The target is the bacterial sulfur carrier protein CysO: MSKIHIPTPLRQYVGKQTAVEVPGTTVGEAMSALVERHPDLRKHLYTEEGKLRAFVNLYVNDEDIRYLQKEATALKEGDNISIVPSIAGGAA

The starting nanobody, numbered sequentially along its chain, is: DVQLVESGGGLVQAGGSLRLSCAASGFTFSSSDMYWGRQAPGKGREWVSGILASDGTTYYASSVKGRFTISRDNAKNTLYLQMNNLKPEDTALYYCATTQDDDDDKFYDKVYWGQGTQVTVSS

Co-folded model of the target and the binder:
Amino acid sequence: MSKIHIPTPLRQYVGKQTAVEVPGTTVGEAMSALVERHPDLRKHLYTEEGKLRAFVNLYVNDEDIRYLQKEATALKEGDNISIVPSIAGGAA
Amino acid sequence: DVQLVESGGGLVQAGGSLRLSCAASGFTFSSSDMYWGRQAPGKGREWVSGILASDGTTYYASSVKGRFTISRDNAKNTLYLQMNNLKPEDTALYYCATTQDDDDDKFYDKVYWGQGTQVTVSS
């Protein structure tokens, strides 16, 4: 099981929990398990095309998954995933 | 090409109000999510607020919730940020941003930023 830390703007969609424990061997699987358990959360994390919203950034143990294997980043027992409100990267 | 031009910044006393505007062109504004960010001197860029194109759902950073209001006018291709009860810590360069689909990236959209408009809040 991994723990997903929920940022303040989204806690209302997970019963005001600060973190949710989920199964999964990758970040993608863990995020899928989260939104299956809390379907109202899906639209706040993902676009209609299934991409992460720009203000939703994911970290595993304080490392941005963009610099790892993105959604395929492997998880081990007790790993921490953080959903961090920020707008990373892009062209000006 | 995507063009975002912010305006409405200025100098204001603590407790005051400002309304920022972001004029958008070069993309379909009504179908694009829009965001405000800010950057204080010597600090990294901070997300402030967002508004979804799909249903108009709004989001706020905890530091501004209850004081700032994001809105959009699709007929004018303009994004707004109403800032009330301003504090010295709100002093920053404020940017609007949008996302566009990136066919080569199935997980992330491409993010475009404006040049920014300065907001200075004096005590």
């Amino acid at each position: 099981m991994s723990k997903i830390h929920i940022p303040t703007p989204l806690r209302q969609y997970v019963g005001k929990q600060t973190a949710v424990e989920v199964p999964g061997t990758t970040v993608g699987e863990a995020m899928s398990a989260l939104v299956e358990r809390h379907p109202d959360l899906r639209k706040h994390l993902y676009t209609e095309e299934g991409k992460l919203r720009a203000f939703v950034n994911l970290y595993v143990n304080d490392e941005d998954i963009r610099y790892l294997q993105k959604e395929a980043t492997a998880l081990k027992e007790g790993d921490n995933i953080s959903i961090v409100p920020s707008i990373a990267g892009g062209a000006a | 090409d995507v063009q975002l031009v912010e305006s409405g910044g200025g100098l204001v006393q603590a407790g005051g109000s400002l309304r920022l505007s972001c004029a958008a062109s070069g993309f379909t504004f009504s179908s694009s999510d829009m965001y405000w960010g800010r950057q204080a001197p010597g600090k990294g860029r901070e997300w402030v607020s967002g508004i979804l194109a799909s249903d108009g759902t709004t989001y706020y950073a905890s530091s501004v919730k209850g004081r700032f209001t994001i809105s959009r006018d699709n007929a004018k291709n303009t994004l707004y940020l109403q800032m009330n009860n301003l504090k010295p810590e709100d002093t920053a360069l404020y940017y609007c941003a949008t996302t566009q689909d990136d066919d080569d990236d199935k997980f992330y959209d491409k993010v475009y930023w404006g040049q920014g408009t300065q907001v200075t809040v004096s005590s």

All structures and binding changes described here are computed predictions rather than measurements.

Carrying Ser54Gly + Asp105Thr + Tyr108Arg + Tyr112Phe, the nanobody is predicted to bind less readily than the starting design, which remains the reference. In the reference, Ser54 in CDR2 hydrogen-bonds to target Glu48, while in CDR3 Asp105 pairs with target Lys70 and Tyr108 lies against target Leu52, Arg66 and Lys70. Losing these side chains may explain the decline, but the mutant cannot be placed reliably.

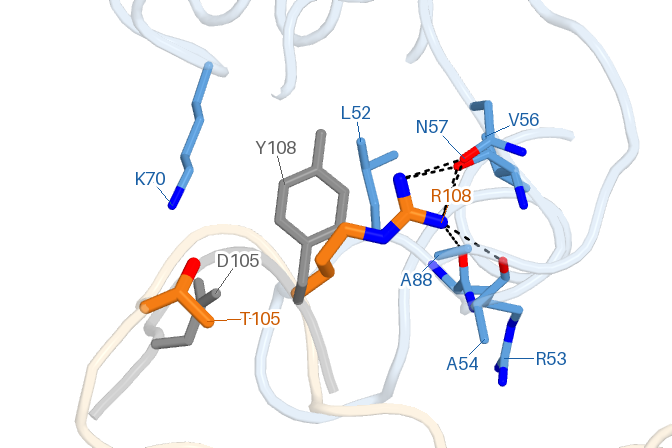
Tyr108Arg + Asp105Thr near target Leu52, Arg53 and Lys70, with old side chains gray, new ones orange and target residues blue. Dashes in these pictures mark polar contacts in a single prediction; only those that persist from model to model count as bonds in the text.

The predicted effect of Asp33Asn + Thr99Glu is stronger binding, and this mutant becomes the reference. CDR1 gives up its salt bridge to target Arg53, but the longer Glu99 in CDR3 reaches target Ala54 and hydrogen-bonds to its backbone. The pose shifts, bringing binder Tyr59 against target Ile87 and Ala88, and these gains may outweigh the lost charge pair.

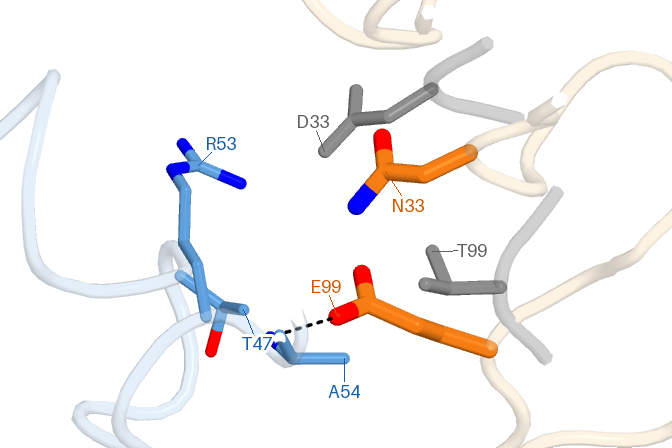
Thr99Glu + Asp33Asn with target Thr47, Arg53 and Ala54.

With Glu99Asp + Lys106Pro + Asp109Asn, all in CDR3, the binder is expected to grip far worse. Shortening residue 99 could break its bond to target Ala54, and neutralizing residue 109 removes a salt bridge to target Lys51. No dependable pose is available to confirm either explanation.

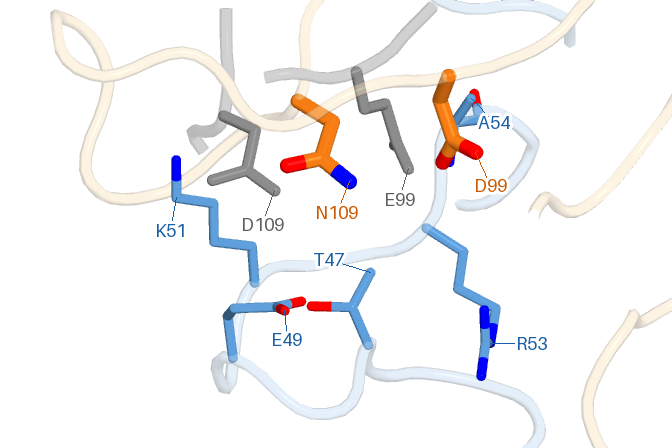
Glu99Asp + Asp109Asn with target Glu49, Lys51 and Ala54.

The computed affinity of Thr58Gln + Asp105Trp + Tyr108Trp comes out far behind the reference. Gln58 in CDR2 remains peripheral. Trp105 keeps the backbone hydrogen bond to target Lys51 but forfeits the salt bridge to target Lys70. Trp108 adds contacts with target Ala54 and Ile65 and bonds to the target backbone, so a larger footprint need not mean a better design.

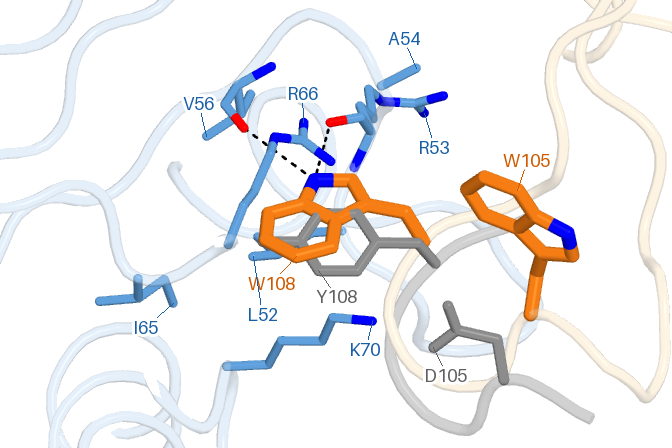
Tyr108Trp + Asp105Trp with target Ala54, Ile65 and Lys70.

The Ser54Leu + Glu99Asp + Phe107Asp + Tyr108Thr mutant is modelled as binding much more loosely. In the reference, the CDR3 rings of Phe107 and Tyr108 together cover target Leu52, Arg66 and Lys70 through Ala72. Small polar replacements probably cannot supply that surface, although the mutant's position is uncertain.

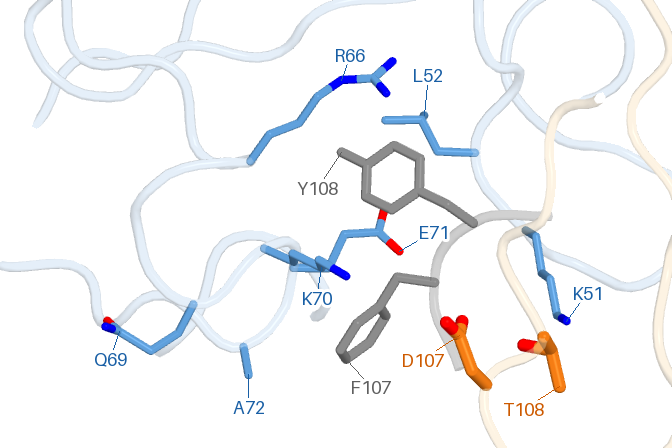
Phe107Asp + Tyr108Thr laid onto the reference pose, beside target Leu52, Arg66 and Lys70.

Given Tyr108Gln + Val111Trp in CDR3, the nanobody is predicted to bind far less readily. Gln108 hydrogen-bonds to target Arg66 and the backbone of target Arg53 and Val56, while Trp111 spreads over target Ala54, Phe55, Ile87 and Ala88. The pose moves, separating binder Tyr35 from target Ile87 and binder Leu52 from target Arg53, which may cost more than the new contacts return.

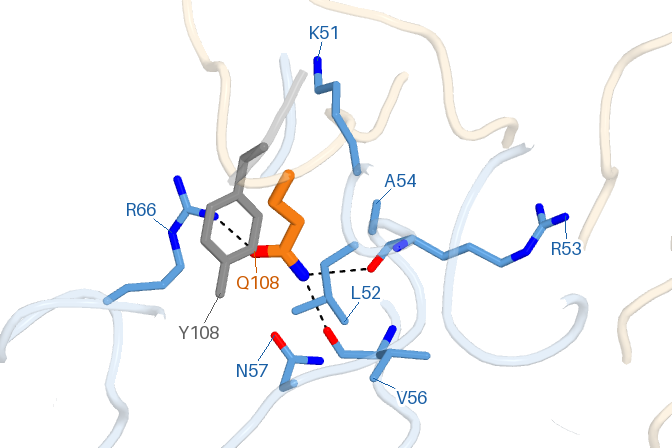
Tyr108Gln with target Arg53, Val56 and Arg66.

The expected effect of Asn33Asp + Lys106Pro + Phe107Tyr is much stronger binding, making this the new reference. Asp33 restores the salt bridge to target Arg53, now with binder Glu99 also present. Pro106 only grazes target Lys51 but may stiffen CDR3, and Tyr107 preserves the main-chain pairing with target Leu52. The salt bridge is the clearest change, though the three contributions cannot be separated.

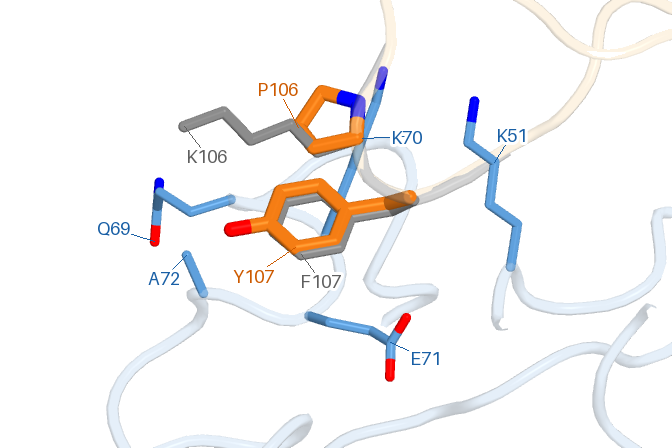
Phe107Tyr + Lys106Pro with target Lys51, Lys70 and Glu71.

With Leu52Ile + Ser54Arg in CDR2, the modelled grip is far worse. Arg54 gains a salt bridge to target Glu48, but Ile52, branched closer to its backbone, largely loses leucine's contact with target Arg53. Binder Glu99 also ceases to rest against target Ala54. The new charge pair seems insufficient compensation.

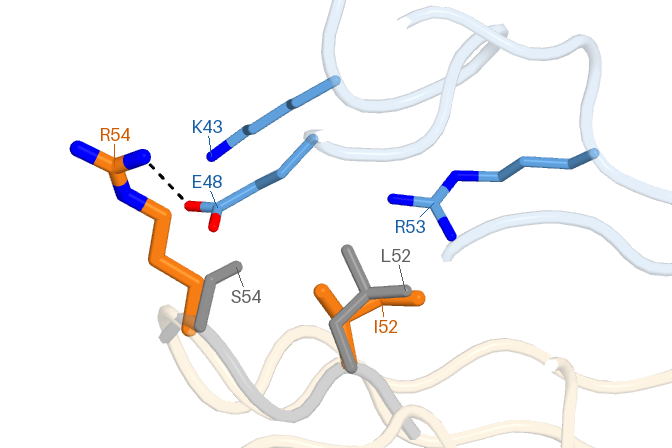
Leu52Ile + Ser54Arg with target Lys43, Glu48 and Arg53.

The predicted affinity of Asp33Ser + Thr58Ile + Pro106Gln + Val111Ala, spanning all three CDRs, falls far behind. Ser33 offers target Arg53 only a hydrogen bond in place of a salt bridge, and CDR3 loses proline's constraint. Ala111 meets target Phe55 in a shifted pose, but binder Tyr59 leaves target Phe55 and Ile87, plausibly weakening the hydrophobic part of the interface.

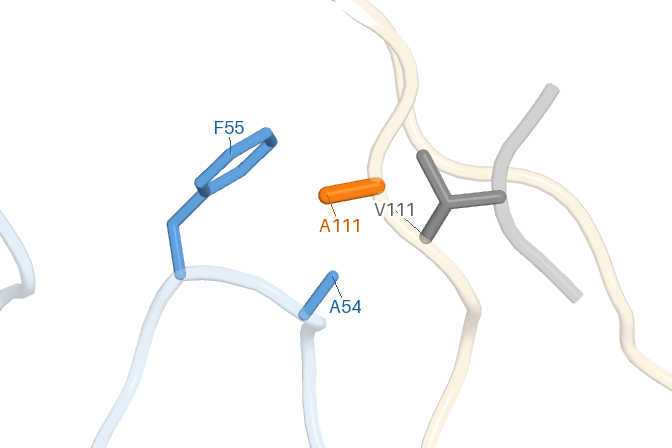
Val111Ala with target Ala54 and Phe55.

The Leu52Tyr + Asp103Pro + Asp109Asn mutant is computed to bind much more loosely. Tyr52 adds hydrogen bonds to target Lys43 and Arg53, and Pro103 in CDR3 stays marginal. Asn109 relieves a like-charge approach to target Glu49 but surrenders the salt bridge to target Lys51 without finding a firm partner, a possible source of the loss.

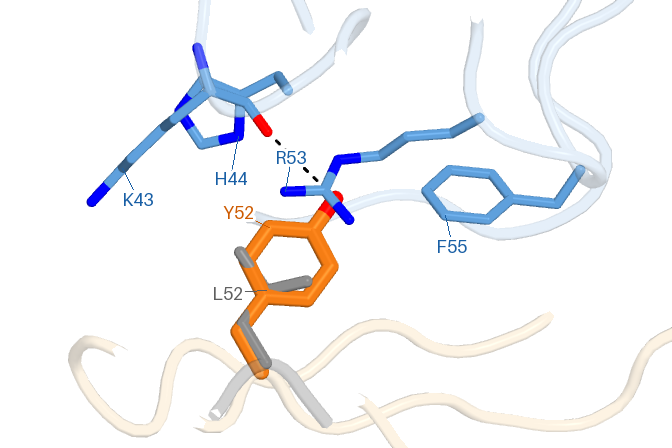
Leu52Tyr with target Lys43, Arg53 and Phe55.

Bearing Tyr107Phe + Asp109Asn, the nanobody is expected to bind far less readily. Phe107 retains tyrosine's contacts with target Leu52, Lys70 and Glu71, whereas Asn109 again only brushes the target. The missing salt bridge to target Lys51 is the visible difference, but a role for the tyrosine hydroxyl cannot be excluded.

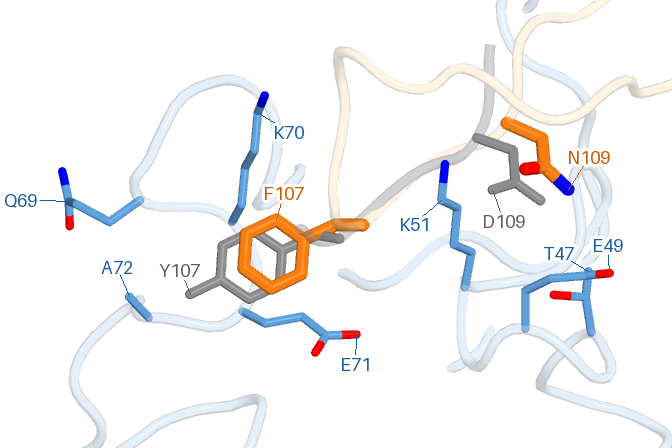
Tyr107Phe + Asp109Asn with target Lys51, Lys70 and Glu71.

The predicted result of Glu99Asp + Asp103Pro + Asp109Asn + Lys110Arg is stronger binding, and all four CDR3 mutations enter the reference. Here Asn109 hydrogen-bonds to target Glu49, turning a probable repulsion into an attraction. Asp99 lets go of target Ala54, while Pro103 and Arg110 make little or no contact. Since three of these mutations also occur in poorer mutants, their value appears to depend on the surrounding sequence.

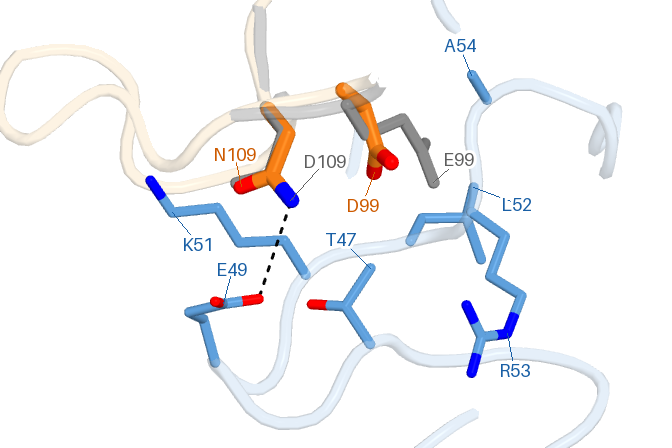
Asp109Asn + Glu99Asp with target Thr47, Glu49, Lys51 and Ala54.

With Pro103Asp + Asp105Asn + Tyr107Phe, the predicted grip is far worse. Neutral Asn105 keeps its backbone bond to target Lys51 but loses the salt bridge to target Lys70, from which Phe107 also withdraws. The pose shifts and binder Thr57 releases target Lys43, suggesting that the hold on target Lys70 helps orient the whole nanobody.

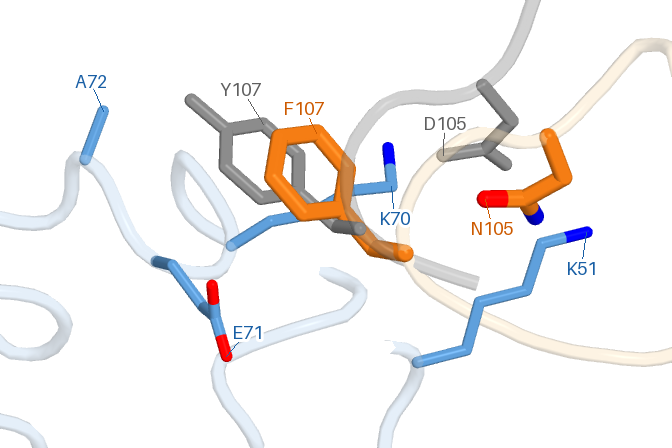
Tyr107Phe + Asp105Asn with target Lys51, Lys70 and Glu71.

The modelled affinity of Leu52Tyr + Tyr108Arg trails the reference by a wide margin. Tyr52 still lies against target Arg53. Arg108 bonds to the target backbone but abandons target Arg66 and Lys70, whose long side chains may suit a ring better than another positive charge. Binder Tyr35 and framework Trp47 also lose contacts.

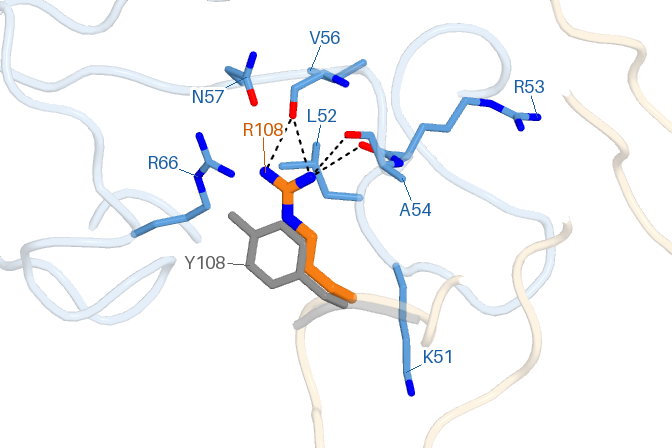
Tyr108Arg with target Leu52, Arg53, Val56 and Arg66.

The CDR2 mutant Asp55Glu + Thr57Ser is predicted to bind much more loosely. Glu55 preserves the salt bridge to target Lys43, but Ser57 loses threonine's hydrogen bond to it. Binder Tyr59 no longer rests against target His44, and binder Asn109 loses its bond to target Glu49. Even conservative changes appear to disturb the fit here.

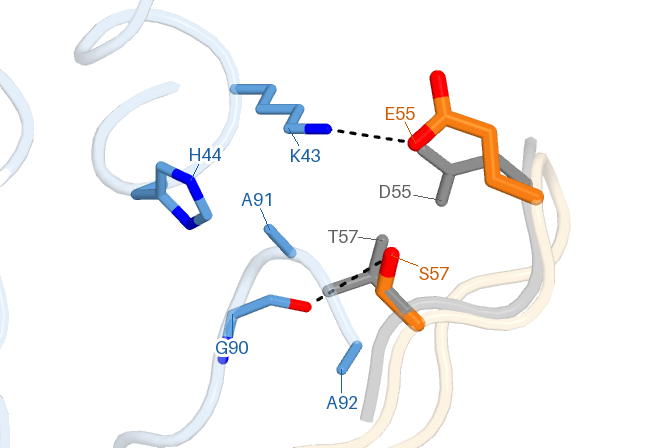
Thr57Ser + Asp55Glu with target Lys43 and His44.

Carrying Gly50Ser + Ser54Lys in CDR2, the nanobody is expected to bind far less readily. Ser50 meets target Phe55 and Lys54 pairs with target Glu48, where their predecessors hardly contact the target. However, the pose shifts and binder Tyr59 leaves target Ile87 and Ala88, perhaps because a side chain at position 50 crowds this patch.

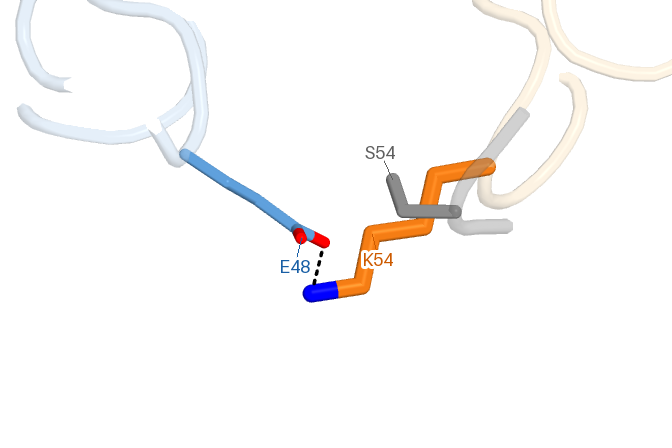
Ser54Lys with target Glu48.

The best design overall, predicted to bind far better than the start, carries Thr99Asp + Asp103Pro + Lys106Pro + Phe107Tyr + Asp109Asn + Lys110Arg: DVQLVESGGGLVQAGGSLRLSCAASGFTFSSSDMYWGRQAPGKGREWVSGILASDGTTYYASSVKGRFTISRDNAKNTLYLQMNNLKPEDTALYYCATDQDDPDDPYYNRVYWGQGTQVTVSS

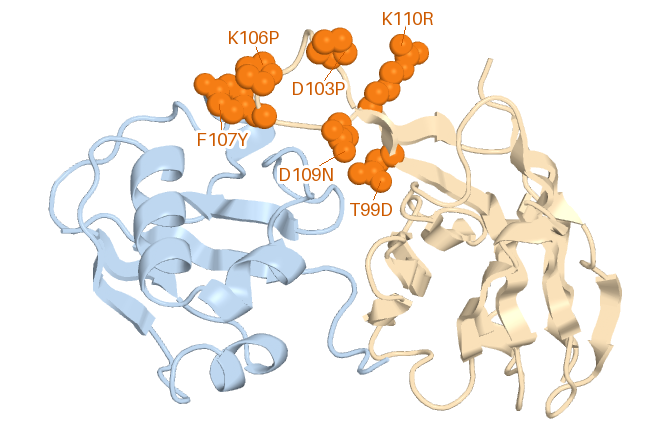
The whole final complex, with the target pale blue, the binder pale orange and side chains that differ from the start as orange spheres.

The predictions favor a binder that meets CysO's basic residues with carboxylates: Asp33 for target Arg53, Asp55 for target Lys43, Asp101 for target Lys51 and Asp105 for target Lys70. Binder Thr57 adds a hydrogen bond to target Lys43. Beside the acidic target Glu49, a neutral amide at binder position 109 is favored only in the combination where it forms a hydrogen bond.

Aromatic side chains carry much of the remaining interface. Binder Tyr35, Trp47 and Tyr59 gather around target Phe55 and the segment containing target Ile87, while binder Tyr107 and Tyr108 engage target Leu52, Arg66, Lys70 and Glu71 from a loop that prolines may steady. Although no mutation is tested alone, the predictions argue against neutralizing binder Asp105, replacing binder Leu52 or Tyr108, or placing a long cation at binder position 54. New contacts generally fail to pay when they displace established ones.